# A minibinder against a cyanobacterial CheY-like protein

The target was a CheY subfamily protein from Cyanophyceae.

Target sequence: MKTVLVVEDTKSDQLLVQGLLKSMGTEAVICNNADEALEWLNKNTVPDLIMLDIVMPDISGYDLCRKIRGELALEDVPIVFCSTKNEDYDRFWALRQGGNAYLIKPYSPIELMKTVKPYIS

Starting binder sequence: DEEDEEELEELRIAAVGVVEEAVKAGASDEVLYEIFDRFPDDSGDFVPLFEILLRWYRRARRRRQ

Backbone model:
């Protein structure tokens, strides 16, 4: 079974993603903020995908991504960003190279399912 | 059209799964409406489905022990 770590503080987005991933046979681990995500990653096996909300109350999703890649040295796990911001963040992730993807909020169920399917199939 | 029908069936299954997870989590009606608004309704299939699921969910929440 594949596991996706989801860092999202909005309840409706948490439940939507959790239900959609379950319908795809995938386990979702929900973290409300960056600290919960870092704690989980330190205690558990690397997930098959990480979904990061960019706008969070503690640190940005970009800051969390830097910690995941640097401090935790998790260089290979795919990361999908979720953000209300639309265009410039794709260029940021092109510089990182590694199969990352970007979802513009609010995303539809189909957009989410198509975006994550390559990483959890 | 076969791909469209298969995609709609995937969405119906997903909608049921999302409601099941929301019931487990004790989601409010407001959260459920936010979730349901994310599903397309061009086919006209989802409004009746969500109305039935919402009624069923409200009964399940009242009976939850």
């Amino acid at each position: 079974m594949k596991t996706v770590l989801v860092v999202e503080d909005t309840k409706s987005d948490q439940l939507l993603v959790q239900g959609l991933l379950k319908s795809m046979g995938t386990e979702a681990v929900i973290c409300n903020n960056a600290d919960e995500a870092l704690e989980w990653l330190n205690k558990n096996t690397v997930p098959d995908l990480i979904m990061l909300d960019i706008v969070m109350p503690d640190i940005s999703g970009y800051d969390l991504c830097r910690k995941i890649r640097g401090e935790l040295a998790l260089e290979d796990v795919p990361i999908v960003f979720c953000s209300t911001k639309n265009e410039d963040y794709d260029r940021f992730w092109a510089l990182r190279q590694g199969g990352n993807a970007y979802l513009i909020k609010p995303y539809s169920p189909i957009e989410l399912m198509k975006t994550v399917k390559p990483y959890i199939s | 059209d076969e791909e469209d029908e298969e995609e709609l069936e995937e969405l119906r299954i997903a909608a049921v799964g999302v409601v099941e997870e929301a019931v487990k989590a004790g989601a409010s009606d407001e959260v459920l409406y936010e979730i349901f608004d994310r599903f397309p309704d061009d086919s006209g299939d989802f409004v009746p489905l969500f109305e039935i699921l919402l009624r069923w969910y409200r009964r399940a929440r009242r009976r939850r022990q």

All complexes described here were modeled, and the binding outcomes drawn from them are predictions, not measurements.

## Contacts around target K22, D13 and S23

Round 1 made the change K24E in the binder's first helix, where the lysine sat near the like charge of target K22. Predicted binding was essentially unchanged, and the starting design remained the baseline. The glutamate found no lasting partner, although binder A14 gained contact with target M113. The repulsion between the lysines had probably cost little.

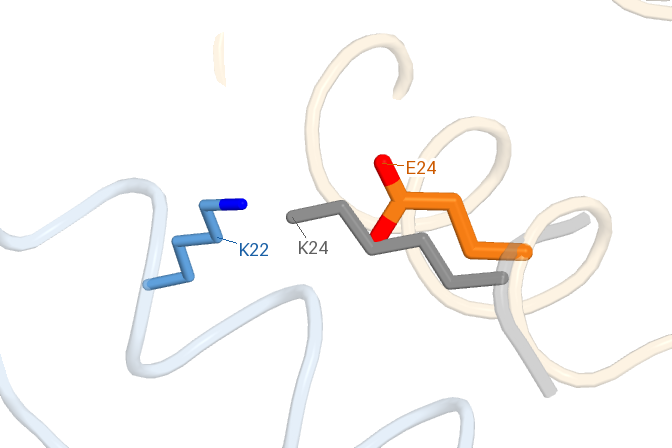
K24E beside target K22, with the old side chain in gray, the new one in orange and the target in blue. These views use one predicted model apiece and draw its polar contacts as dashes; the text follows the consensus of the predictions, so the two can differ.

Round 2 tried R38Y/F39M. In the binder's second helix, R38 had formed a salt bridge with target D13, hydrogen-bonded to the Y107 backbone and rested against L16 and P106; F39, in the following loop, had touched target L16 and P109. The pair was predicted to impair binding severely. No reliable complex emerged, and the loss could not be assigned to either change alone.

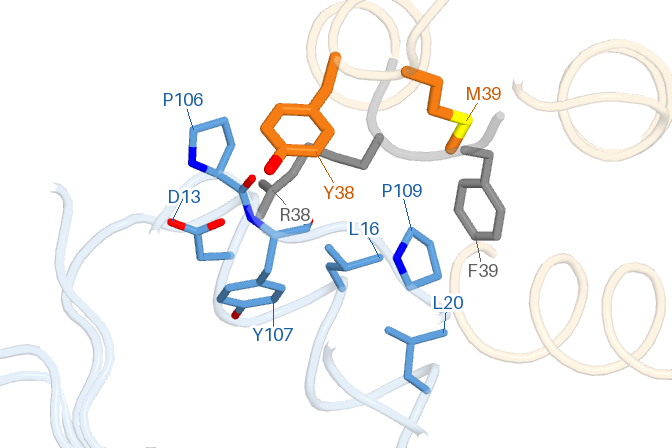
R38Y/F39M overlaid on the baseline pose, among target D13, L16, P106, Y107 and P109.

Round 3 introduced G17A/I52A. Binder G17, in the first helix, had only grazed target G19, while I52, in the third, had no stable target contact. This combination was predicted to improve binding and became the baseline. A17 settled against target S23, and A52 stayed out of contact. Alanine may have added packing and steadied the first helix relative to glycine, but neither change was tested separately.

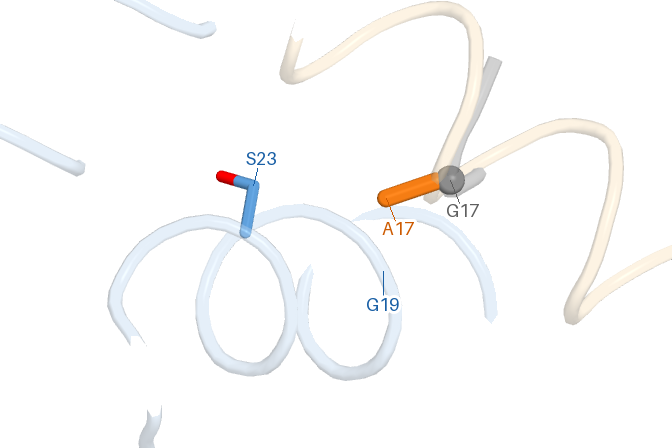
G17A with target G19 and S23.

In round 4, R38D replaced the arginine that engaged target D13, L16, P106 and Y107. A severe impairment of binding was predicted, and the binder could no longer be placed with confidence. Aspartate was probably too short to reproduce the packing and brought a negative charge toward target D13. Its side chain also lacked a donor for the backbone hydrogen bond.

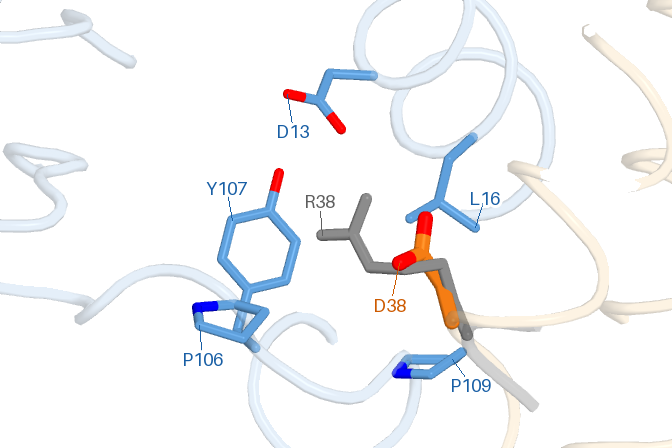
R38D with target D13, L16, P106, Y107 and P109.

## Along the target helix from K11 to S23

Round 5 combined E21F/K24W in the first helix. Binder E21 had lain against target G19 and K22, forming a salt bridge with the latter, and K24 had been near the same lysine. The changes were predicted to impair binding greatly, leaving no dependable pose. Two aromatic groups a turn apart may have been difficult to accommodate, though there were no contacts to confirm this.

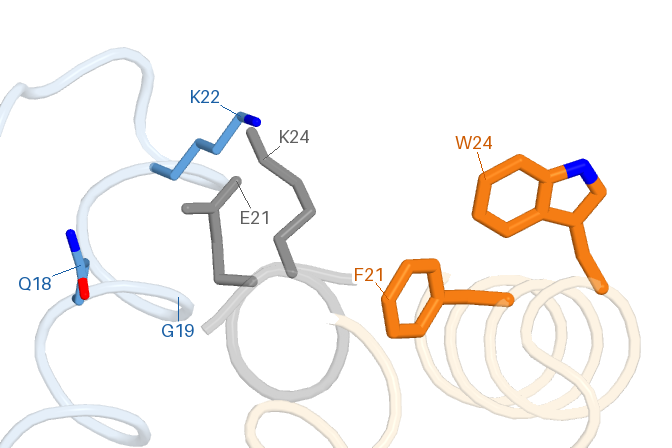
E21F/K24W overlaid on the baseline pose, beside target Q18, G19 and K22.

Round 6, E21K/R38V, altered the binder's salt-bridge partners for target K22 and D13. Predicted binding was drastically impaired, with no convincing arrangement of the two proteins. Losing R38 could have sufficed, as round 4 suggested, and a lysine facing target K22 may have added repulsion.

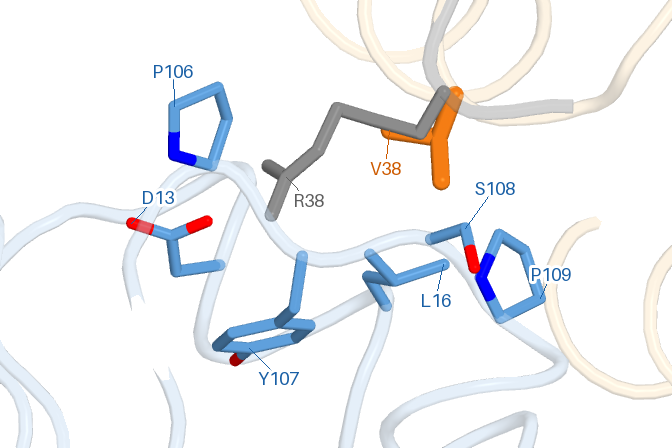
R38V overlaid on the baseline pose, near target D13, L16 and P106 through P109.

Round 7 made V18T/A22V in the first helix. Binder V18 had nestled among target L16, G19 and L20, and A22 had touched target L15. Together they were predicted to impair binding severely, and the modeled placement was uncertain. A hydroxyl in a nonpolar patch and crowding at binder position 22 were both plausible causes.

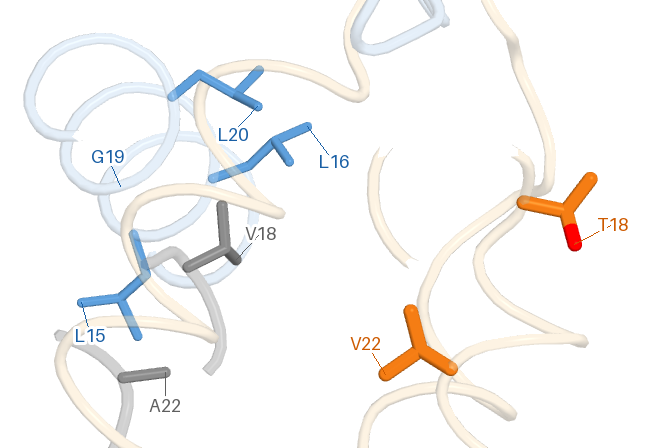
V18T/A22V overlaid on the baseline pose, with target L15, L16, G19 and L20.

Round 8 tested E7R/E21Y. Early in the first helix, binder E7 had touched target I110 and paired with K114, while E21 had met target G19 and K22. The variant was predicted to impair binding. R7 kept the I110 contact but faced a like charge in K114, and Y21 lay across target Q18, G19 and K22. Binder E10 and E34 also lost their packing against target M113 and S12, respectively. The tyrosine's packing apparently did not offset the losses, although the two changes could not be weighed separately.

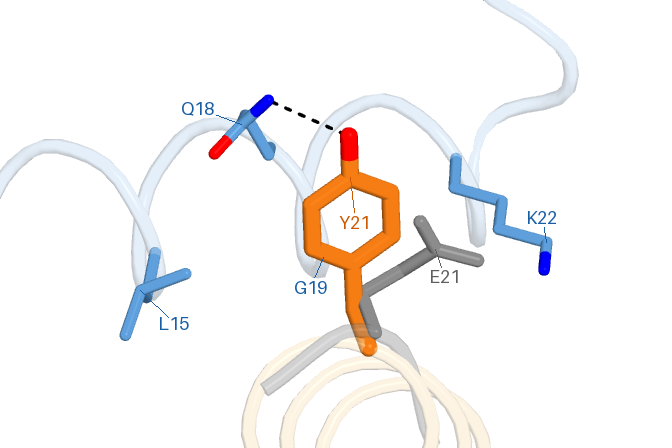
E21Y with target L15, Q18, G19 and K22.

In round 9, V31A shortened a second-helix side chain that had leaned on target K11 and S12. This was predicted to impair binding. Alanine made no persistent contact, and binder I35 lost touch with target S12, suggesting that the valine's bulk had helped seat this stretch of helix.

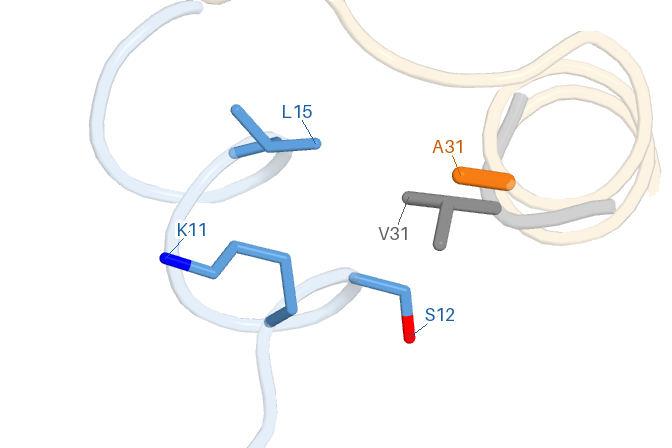
V31A with target K11, S12 and L15.

Round 10, A14L, enlarged a first-helix residue that had just brushed target L20, S23 and M113. The prediction was for impaired binding. Leucine did pack against L20 and M113, so the contacts alone did not explain the result; the space may have suited a smaller group.

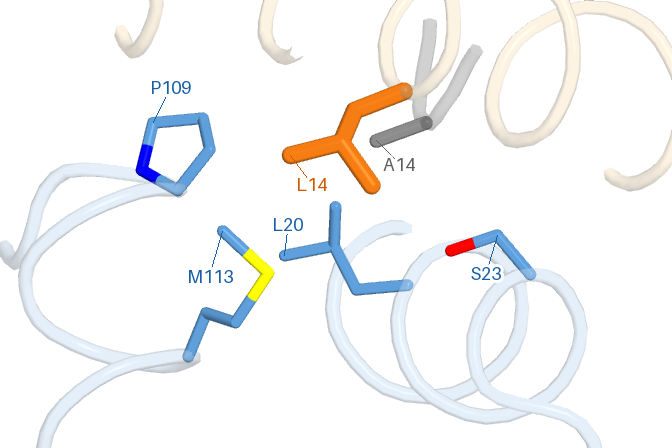
A14L with target L20, S23, P109 and M113.

Round 11 made E21V, replacing the glutamate that touched target G19 and paired with K22. The change was predicted to improve binding and joined G17A/I52A in the baseline. Valine fitted against target Q18 and G19, while binder E20 took over the salt bridge to K22. A compact nonpolar group probably suited the surface left open by the target's glycine, with the neighboring glutamate preserving the charge pairing.

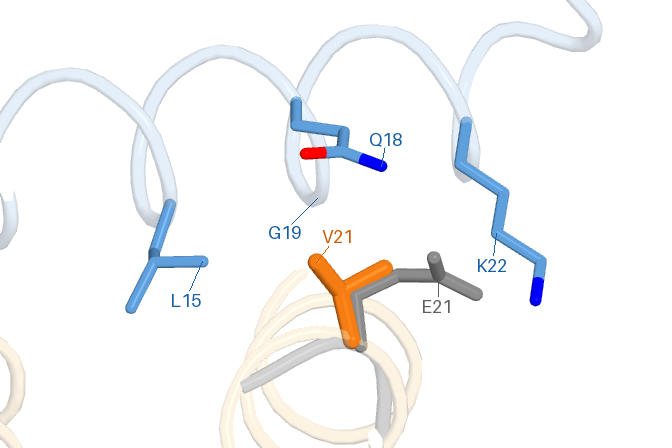
E21V with target L15, Q18, G19 and K22.

## The rim near target S12 and positions beyond the interface

Round 12 introduced E34K/R64M. Binder E34, in the second helix, had touched and hydrogen-bonded to target S12, whereas R64, in the third, had no regular partner on the target. Predicted binding stayed about level, and the baseline was kept. K34 still touched S12 without the hydrogen bond, and M64 remained unengaged, so that bond seemed to contribute little.

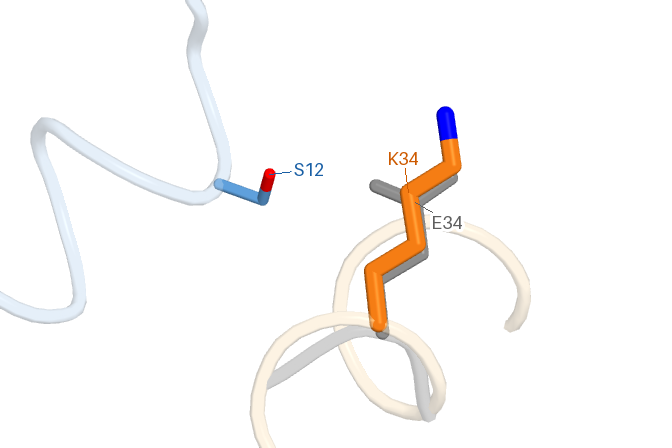
E34K with target S12.

Round 13 placed V23R at a first-helix position with no sustained target contact. It was predicted to impair binding severely, and no trustworthy complex formed. Interface contacts offered no explanation, but the valine may have supported the binder's own fold.

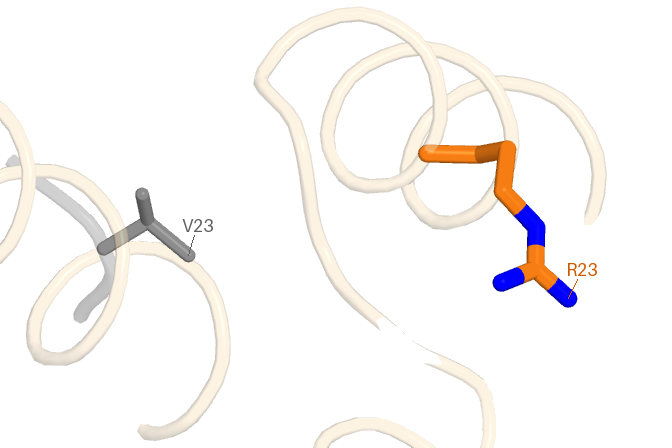
V23R overlaid on the baseline pose, with no target residue near enough to draw.

## The nonpolar patch around target L16 and G19

In round 14, V21A trimmed the valine lying against target Q18 and G19. The change was predicted to impair binding. Alanine scarcely reached either residue, and binder A14 lost its packing with target M113. The benefit of valine therefore seemed to involve filling space, beyond simply removing a charge.

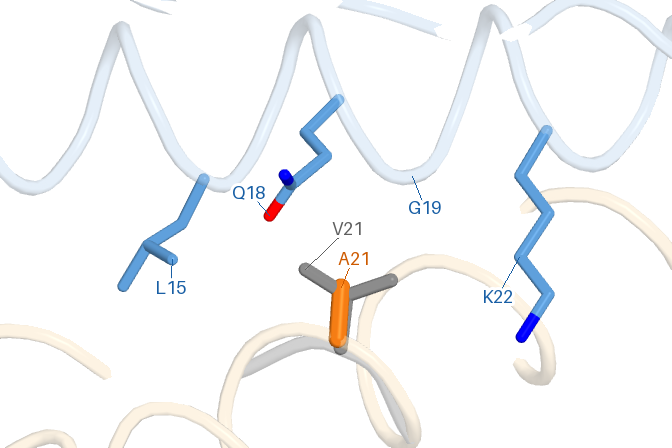
V21A with target L15, Q18, G19 and K22.

Round 15, F39Q, exchanged the loop phenylalanine that covered target L16 and P109. Impaired binding was predicted. Glutamine only skimmed those residues, and the interface shifted: binder I13 and A17 gained packing with target S23 and G19, respectively, and R38 hydrogen-bonded to target S12. Meanwhile binder E7 lost its salt bridge to target K114, L11 its packing with P109, and E34 its hydrogen bond to S12. A flexible amide was probably a poor substitute for a ring on this hydrophobic surface.

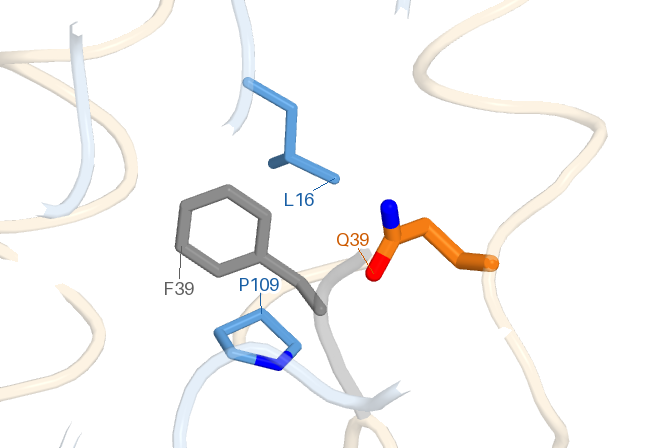
F39Q with target L16 and P109, the baseline binder overlaid on the variant's pose.

Round 16 tried V18F at the binder position facing target L16, G19 and L20. It was predicted to impair binding sharply, with no well-defined pose. The ring was likely too large for a site where the helices approached closely.

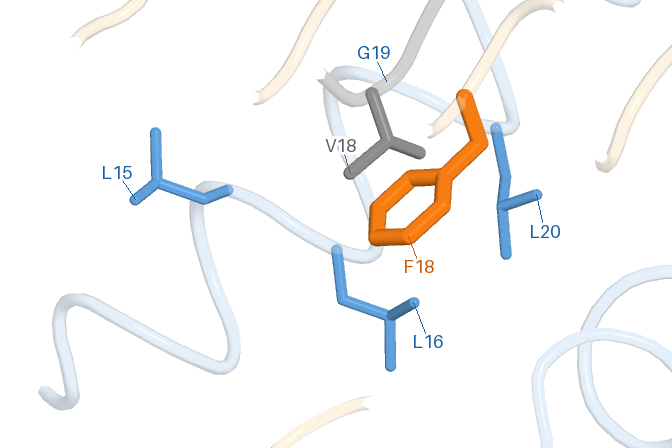
V18F with target L15, L16, G19 and L20.

Round 17 combined A17P/A22L. Binder A17 had rested on target S23, and A22 had lightly touched target L15. Predicted binding was heavily impaired, and the docking was unresolved. Proline may have disrupted the first helix, or leucine may have crowded its surroundings.

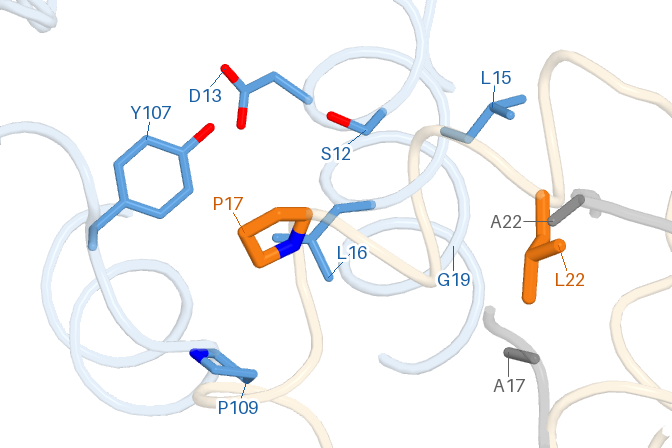
A17P/A22L overlaid on the baseline pose, with target residues including S12, L15, L16 and G19.

## The interface as a whole

The best design was the baseline from round 11. It carried G17A/E21V/I52A, which together were predicted to improve binding greatly over the start, and its interface was modeled with confidence.

Final binder sequence: DEEDEEELEELRIAAVAVVEVAVKAGASDEVLYEIFDRFPDDSGDFVPLFEALLRWYRRARRRRQ

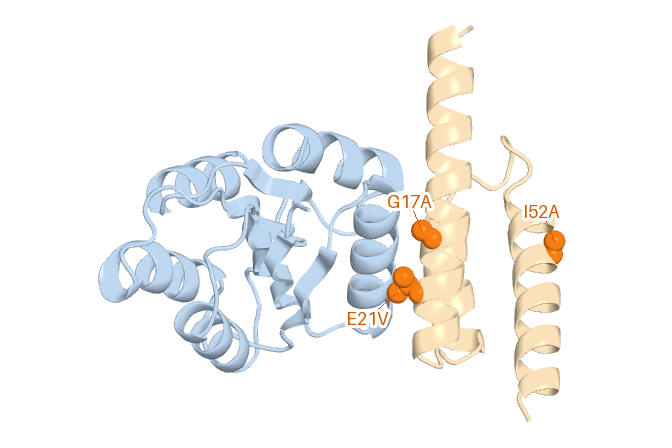
The final complex, with the target in pale blue, the binder in pale orange and the side chains that differ from the start as orange spheres.

The predictions favored compact nonpolar side chains along the binder's first helix: alanine at 14 and 17 against target M113 and S23, valine at 18 against L16, G19 and L20, and valine at 21 against Q18 and G19. They also favored keeping binder V31 beside target K11 and S12, an arginine at 38 to reach target D13 and the Y107 backbone, and phenylalanine at 39 over target L16 and P109. Binder L11 and I35 supplied further packing but were never varied, while acidic E7 and E20 complemented target K114 and K22.

Charge reversals at binder positions 24 and 34 made little predicted difference. The models disfavored added bulk at 14 or 18, trimming 21 or 31 to alanine, replacing R38, putting a polar amide at 39, and substituting arginine for V23, even though that valine made no lasting contact with the target.